Sequence changes in a nanobody modelled against a BrnT family toxin

The target was a BrnT family toxin from Cyanophyceae.

Target sequence: MARSRFYLDRLKSTSNVHFPIEMKYQWDNNKATGNLRKHGIDFADAVSIFKDDLAITIFDERFEEERYVTIGIDALGRVLVVVYTVRGDEIRLISARKATRKEQQQYQEG

Starting nanobody (both chains numbered sequentially): QVQLQESGGGLVQAGGSLRLSCAASGSIAGLAVMGWYRQAPGKQREFVAISTDDDTNYAGSVKGRFTISRDNAKNTVYLQMNSLEPEDTAVYYCNVEGLLDEYWGQGTQVTVSA

In silico complex, binder last:
């Protein structure tokens, strides 16, 4: 499928990610291991971004499955991009990486 | 749709070098991560290297031998492979990731003879 959506220029921010205390975090262990090797980000550390009140969250309207992207600051002071799904009271992480310079600028302006 | 085309693969003797290229066609604005994976016959596809604006990262098995680089003006990422070993024999795939999207090339064969 061709995707013509440009990075952050056309994203809509939402704040409907629910409070982390009541949400359970989960992930596929193989994806977590691969993400750590590829991006240097441990999923267990990345979940701290969900406590960031200034995080920007978007919903991908092009997919039938519920996919969310949150750009936020973690407990280590890093701005991360985290992709996940939401199933009931569970957040399932798919990937986590450091935000690029452009993404950091959009986080700061938002 | 973004299309990715790898080139530069081939047959090389152990100790030799190759440079792979991955050119993107179509719009890659907003696509943050470009990189390389490889898959040997009968094995899982494995991470080799990635490049973002700020970082590079390599699989442990290729650190010190492989170097990823980017030419942003040409929307192209490169993989310089030095000191090649027979264990590097695989199909090498280019990958580009954005916030919500992931694109793969069709792959280029690298064969390293003893």
């Amino acid at each position: 499928m061709a995707r013509s959506r440009f990075y952050l220029d056309r994203l809509k921010s939402t704040s409907n990610v629910h409070f982390p205390i009541e949400m359970k975090y989960q992930w596929d262990n193989n994806k977590a291991t691969g993400n750590l090797r590829k991006h240097g980000i441990d999923f267990a550390d990345a979940v701290s971004i969900f406590k960031d009140d200034l995080a920007i969250t978007i919903f991908d309207e092009r997919f039938e499955e519920e996919r969310y992207v949150t750009i936020g600051i973690d407990a280590l002071g890093r701005v991360l991009v985290v992709v996940y799904t939401v199933r009931g009271d569970e957040i399932r992480l798919i990937s986590a990486r450091k935000a690029t310079r452009k993404e950091q600028q959009q986080y700061q302006e938002g | 749709q973004v299309q990715l085309q790898e080139s530069g693969g081939g047959l090389v003797q152990a100790g030799g070098s190759l440079r792979l290229s991955c050119a993107a066609s179509g719009s890659i604005a907003g696509l943050a991560v470009m990189g390389w994976y490889r898959q040997a016959p009968g094995k899982q596809r494995e991470f080799v290297a990635i490049s973002t604006d700020d970082d590079t990262n390599y699989a442990g098995s290729v650190k010190g031998r492989f170097t990823i680089s980017r030419d942003n003006a040409k929307n192209t990422v490169y993989l310089q492979m030095n000191s090649l070993e027979p264990e590097d024999t695989a199909v090498y795939y280019c990958n580009v990731e954005g916030l919500l999207d992931e694109y793969w090339g069709q792959g280029t064969q690298v064969t390293v003879s003893a």

All structures and effects of sequence changes described here were inferred by computation, and none was measured.

The first mutant, L99S in the nanobody's CDR3, ranked worse than the starting design and was dropped. Leu99 had packed against target Val81, whereas the serine lay against target Tyr7 and Val69. Binder Val33 and Phe47 also lost contact with target Arg97 and Arg37, respectively. A small polar side chain probably covered this hydrophobic patch less well than leucine.

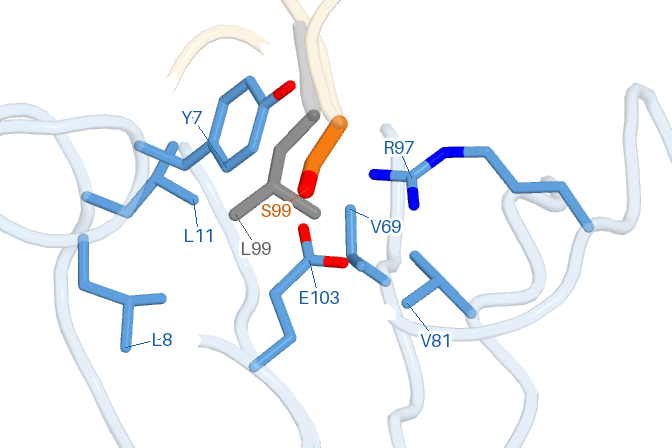
L99S near target Tyr7, Val69 and Val81, with the old side chain in gray, the new one in orange and target residues in blue. These views use one predicted model apiece and draw its polar contacts as dashes; the text counts only contacts that most of the models share.

Y103Q, also in CDR3, left the ranking essentially unchanged, and the starting design was retained. Neither tyrosine nor glutamine touched the target consistently, which suggested that the interface did not need an aromatic ring there.

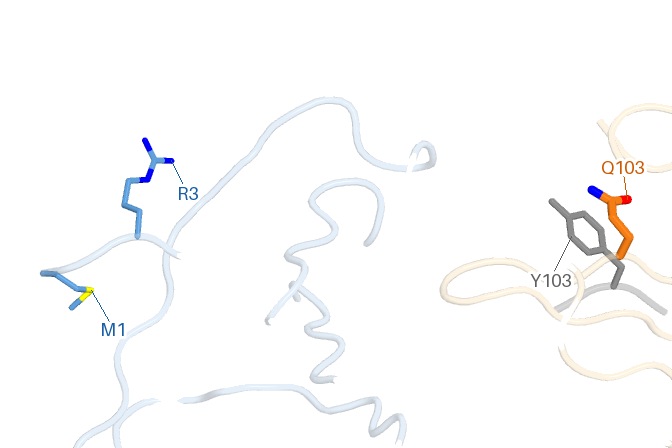
Y103Q with target Met1 and Arg3.

Y103D ranked better and became the best design so far. The contacts did not explain the gain. Aspartate made no stable contact either, while binder Asn57 lost its hydrogen bond to the backbone of target Arg37, and binder Asp101 its salt bridge to target Arg62.

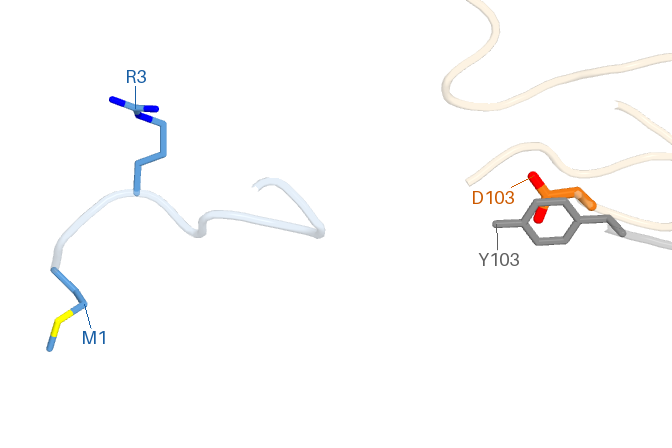
Y103D with target Met1 and Arg3.

Combining D55Y in CDR2 with E97Y and L100R in CDR3 was predicted to destabilize the complex severely, and the mutant was discarded. It could not be placed reliably on the target. Previously, Asp55 and Glu97 had formed salt bridges with target Lys98 and Lys38, and Leu100 had rested on target Arg10, Ile58, Asp60 and Val69. Removing acids and adding an arginine plausibly suited this basic surface poorly, although no single change could be blamed.

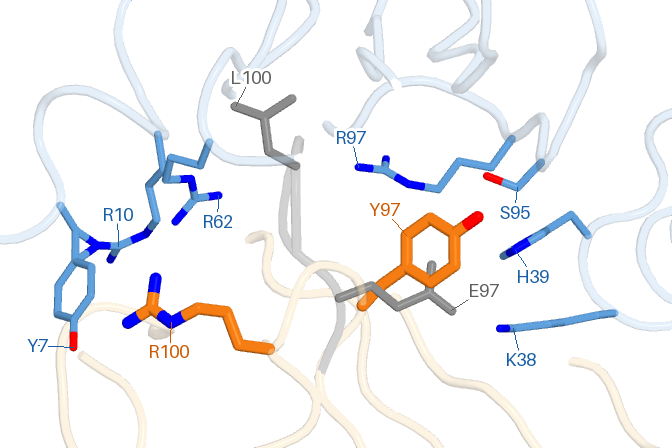
E97Y and L100R laid onto the earlier design's pose, near target Arg10, Lys38, His39 and Arg62.

A mutant carrying A29S and L31I in CDR1 and I50V in CDR2 ranked better, and all three changes were carried forward. Ser29 grazed target Lys102, where alanine had made no steady contact, and position 31 stayed clear of the target. Valine packed against target Lys38 as isoleucine had. The pose shifted, restoring the bridge from binder Asp101 to target Arg62 and loosening binder Ala32 from target Thr100. The gain may have come from this repositioning.

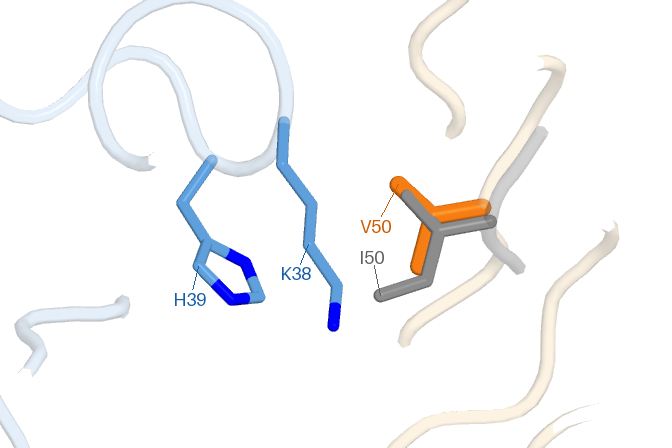
I50V beside target Lys38 and His39.

V33H in CDR1, D54F in CDR2 and D101Q in CDR3 together ranked worse than the best design so far and were not kept. Histidine preserved the valine's packing against target His39 and Arg97. Phe54 lay against target Lys98, Thr100 and Arg101 but could not form the aspartate's salt bridge to Arg101, and Gln101 only brushed target Arg62, the former partner of Asp101. The added packing apparently did not make up for the lost charge pairing.

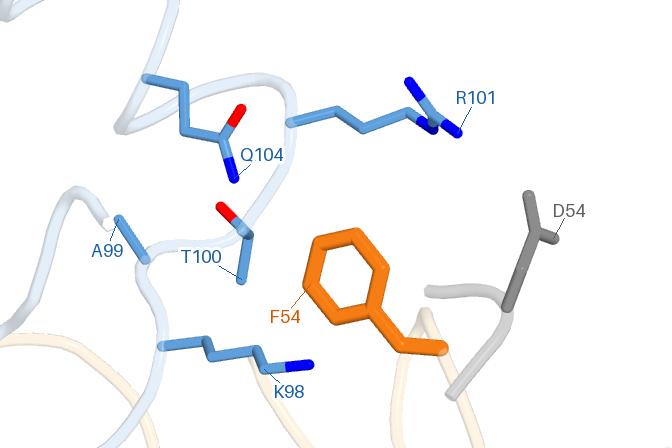
D54F among target Lys98, Thr100 and Arg101.

The mutant with A32S in CDR1, D53K in CDR2 and D101L in CDR3 ranked far worse and was rejected. No dependable binding geometry emerged. Ala32 had lightly touched target Arg97, Thr100 and Glu103, and Asp101 had paired with target Arg62. Asp53 had packed against target Thr100 and Arg101, holding the latter through both a backbone hydrogen bond and a salt bridge. A lysine there would be expected to repel the arginine, though its effect was not isolated.

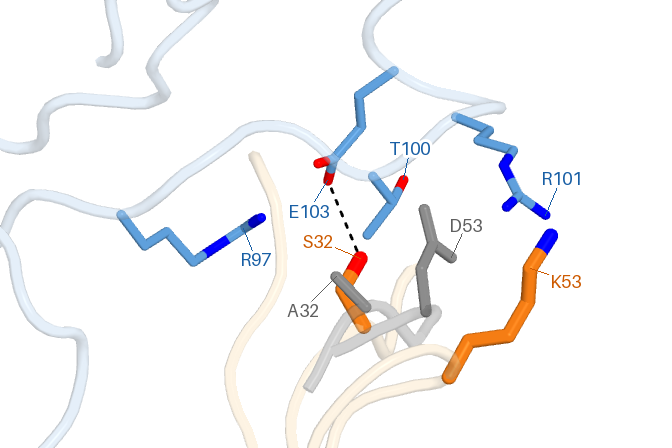
A32S and D53K near target Arg97, Thr100, Arg101 and Glu103.

Strong destabilization was predicted for A32E combined with the CDR3 changes G98A and L99F, so the best design so far stood. Glu32 formed a hydrogen bond to target Thr100 but brought its negative charge close to target Glu103. Ala98 lost the glycine's light contact with target Arg97, and Phe99 packed against target Ile58 and Val69 in place of the leucine's Ile71, Val81 and Glu103. The pose shifted, and binder Asp53 lost its packing and backbone hydrogen bond. Charge repulsion and added bulk may both have contributed, despite new hydrogen bonds elsewhere.

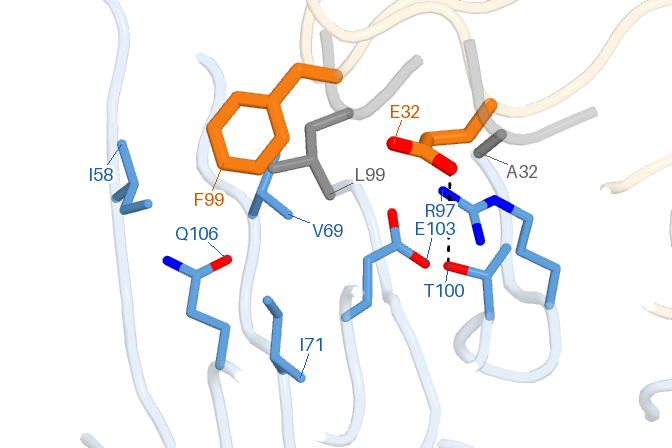
L99F and A32E with target Ile58, Val69, Thr100 and Glu103.

The reversion S29A made no appreciable difference to the ranking, and Ser29 was retained. Either residue only skimmed target Lys102. The earlier gain therefore probably owed more to L31I, I50V or their combination than to the serine.

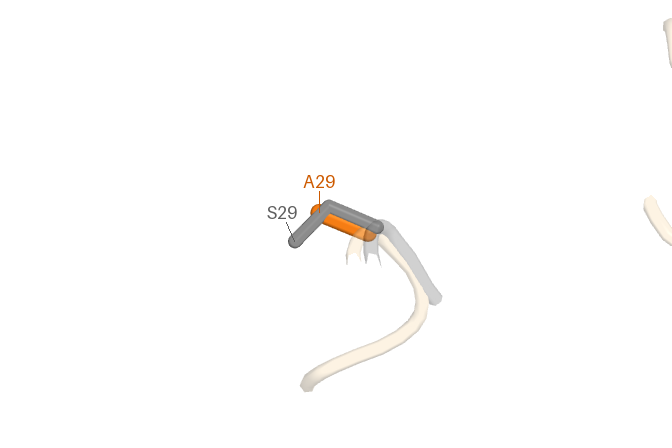
S29A, with no target residue close enough to be drawn.

Pairing D53G with L99F gave a mutant that ranked worse and was set aside. Phe99 spread over target Phe6, Leu8, Ile58, Val69, Ile71 and Val81, a broader hydrophobic patch than leucine had covered. Gly53, however, kept only a faint contact with target Thr100 and none of the aspartate's interactions with target Arg101. That loss may have outweighed the extra packing, although phenylalanine was never tested alone.

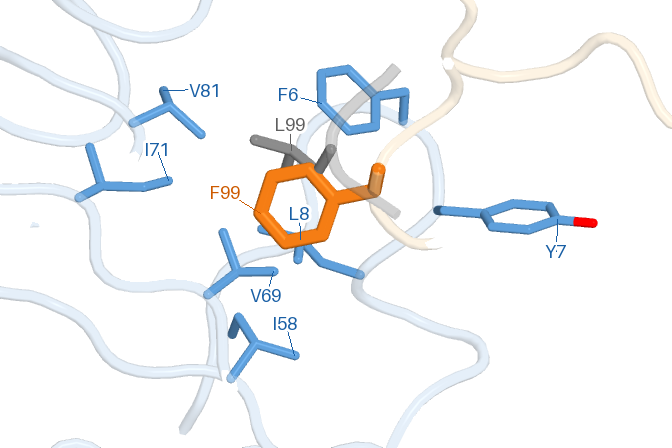
L99F among target Phe6, Leu8, Ile58, Val69, Ile71 and Val81.

D53Y on its own ranked far worse and was not adopted. The nanobody no longer had a well-defined predicted position on the target. This change isolated the importance of position 53: tyrosine lacked the charge that had paired with target Arg101, and its ring was probably too large for the space beside target Thr100.

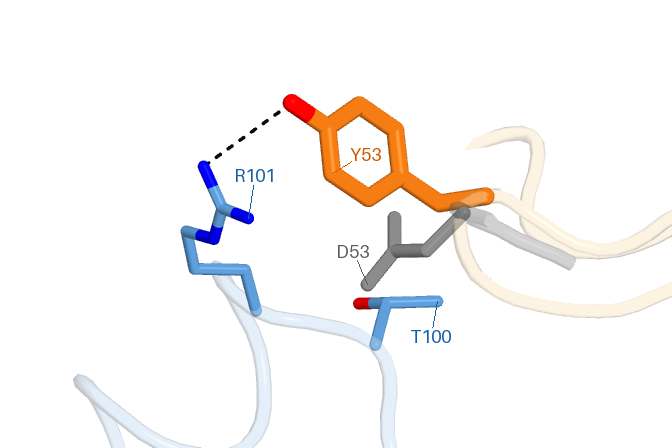
D53Y beside target Thr100 and Arg101.

D53N, G98I and L100Y were jointly predicted to destabilize the complex and were discarded. Asn53 kept the packing against target Thr100 and Arg101 and bonded to the backbone of target Ala99 and Arg101, but the salt bridge was gone. Ile98 lost the glycine's slight contact with target Arg97, while Tyr100 rested on target Asp60 and Val69 as leucine had. The pose moved, and binder Leu99 left target Val81. Either the missing charge or a bulkier CDR3 could have been responsible.

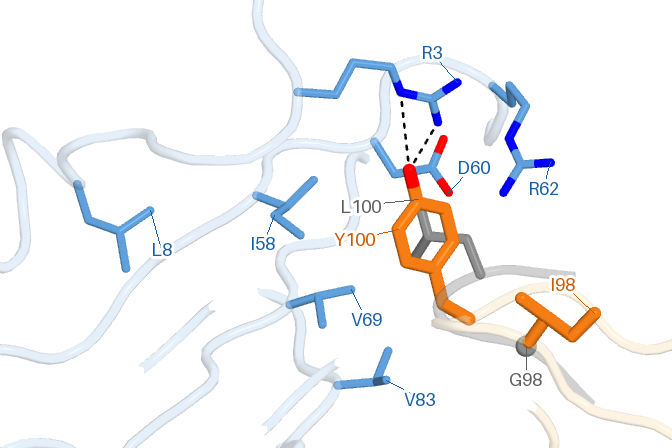
L100Y and G98I with target Ile58, Asp60, Arg62 and Val69.

The single change A32G ranked worse, so alanine stayed. Of the alanine's light contacts with target Arg97, Thr100 and Glu103, glycine kept only Thr100. Binder Glu97 gained a salt bridge to target Arg97, but binder Phe47 lost its packing against target Arg37. The methyl group may have filled a small gap or restrained CDR1.

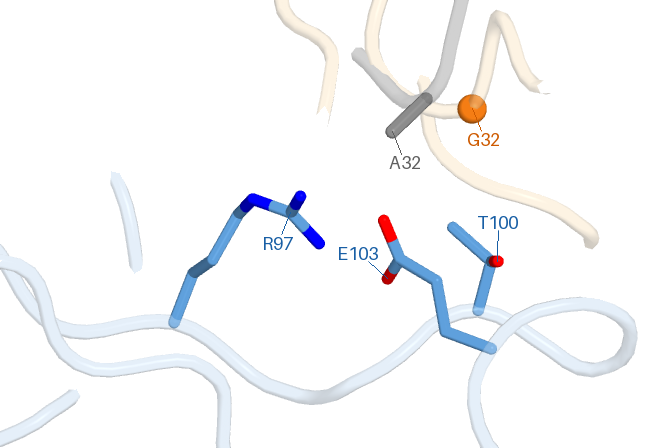
A32G near target Arg97, Thr100 and Glu103.

With D55Y, L100K and D101Y, the mutant ranked about level with the best design so far, which remained in place. Tyr55 exchanged the salt bridge to target Lys98 for packing and a hydrogen bond with target His39, and binder Asp54 switched from target Arg101 to Lys98. Lys100 left target Val69, packed against target Ile58 and Asp60, and made a backbone hydrogen bond with target Arg62, which Tyr101 scarcely reached. The new contacts seemed to offset the lost salt bridges, suggesting that Asp55 and Asp101 were replaceable in this setting.

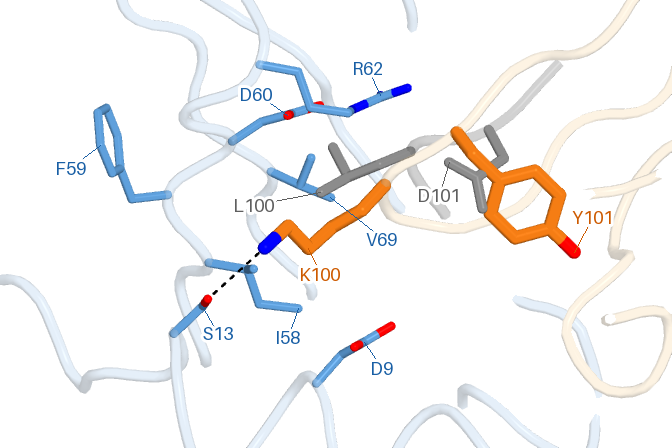
L100K and D101Y near target Ile58, Asp60, Arg62 and Val69.

The reversion V50I together with L100G was predicted to stabilize the complex, and this mutant became the best design so far. Ile50 packed against target His39 as well as Lys38. Gly100 gave up the leucine's packing against target Asp60 and Val69 and made a backbone hydrogen bond with target Arg67. In the shifted pose, binder Gly98, Glu97 and Asn57 gained hydrogen bonds to target Arg97, His39 and Arg37, respectively, while binder Leu99 left target Val81. Glycine may have let the CDR3 backbone settle closer to the target's strands, but the two changes were not tested separately.

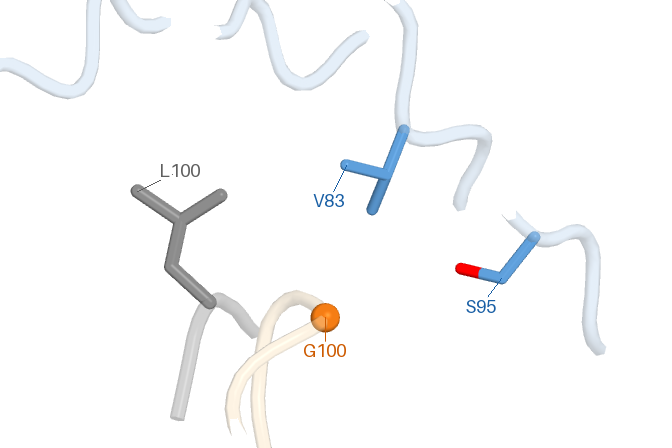
L100G with target Val83 and Ser95, the old binder laid onto the new pose.

V33R in CDR1, D54W in CDR2 and N95R in CDR3 ranked far worse as a set and were rejected. The prediction gave no credible placement on the target. Val33 had packed against target His39, Asp54 had paired with target Arg101, and Asn95 had just reached target Lys38. Larger side chains and added positive charge probably clashed with this basic site.

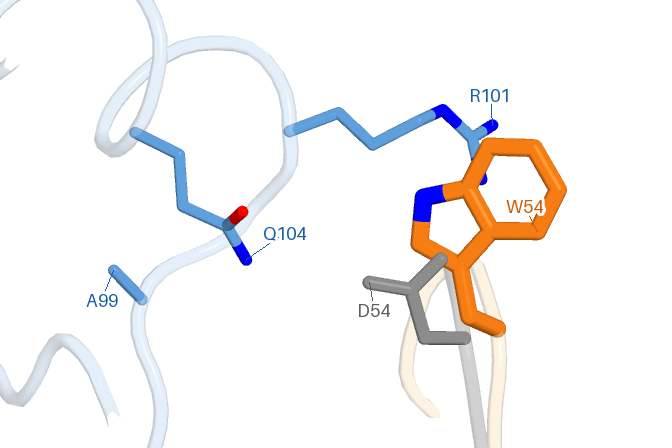
D54W laid onto the earlier design's pose, near target Ala99, Arg101 and Gln104.

The best design overall carried A29S, L31I, L100G and Y103D, with position 50 back at isoleucine. It ranked far better than the starting design, and its interface was predicted with confidence.

Final nanobody: QVQLQESGGGLVQAGGSLRLSCAASGSISGIAVMGWYRQAPGKQREFVAISTDDDTNYAGSVKGRFTISRDNAKNTVYLQMNSLEPEDTAVYYCNVEGLGDEDWGQGTQVTVSA

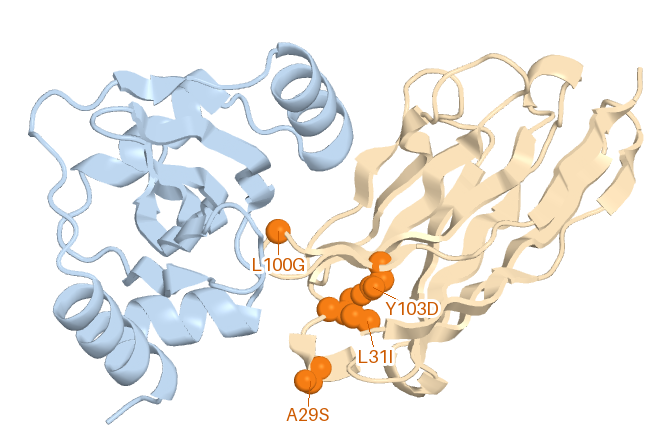
The final complex, with the target in pale blue, the binder in pale orange and side chains that differ from the start as orange spheres.

Overall, the predictions favored a binder that met the target's basic residues with acids. Binder Asp53 had the clearest support: it held target Thr100 and Arg101, and every mutant replacing it ranked worse. In the final model, binder Asp54 paired with target Arg101, binder Glu97 and Glu102 with target Lys38, and the more replaceable binder Asp101 with target Arg62. The target's Arg37 to His39 stretch was covered by the binder's aromatic Tyr37 and Phe47 and aliphatic Val33 and Ile50, with binder Asn57 bonding to its backbone.

The predictions also favored alanine at binder position 32, leucine at 99 against target Val69, and glycines at 98 and 100, whose backbones bonded to target Arg97 and Arg67. Aspartate was preferred at binder position 103 without an evident contact. They disfavored tyrosine at 53, glycine at 32 and serine at 99. Evidence from combined changes also argued against removing the acids at binder positions 54 and 97, placing an acid beside target Glu103, or bringing positive charge near target Lys38 and Arg101.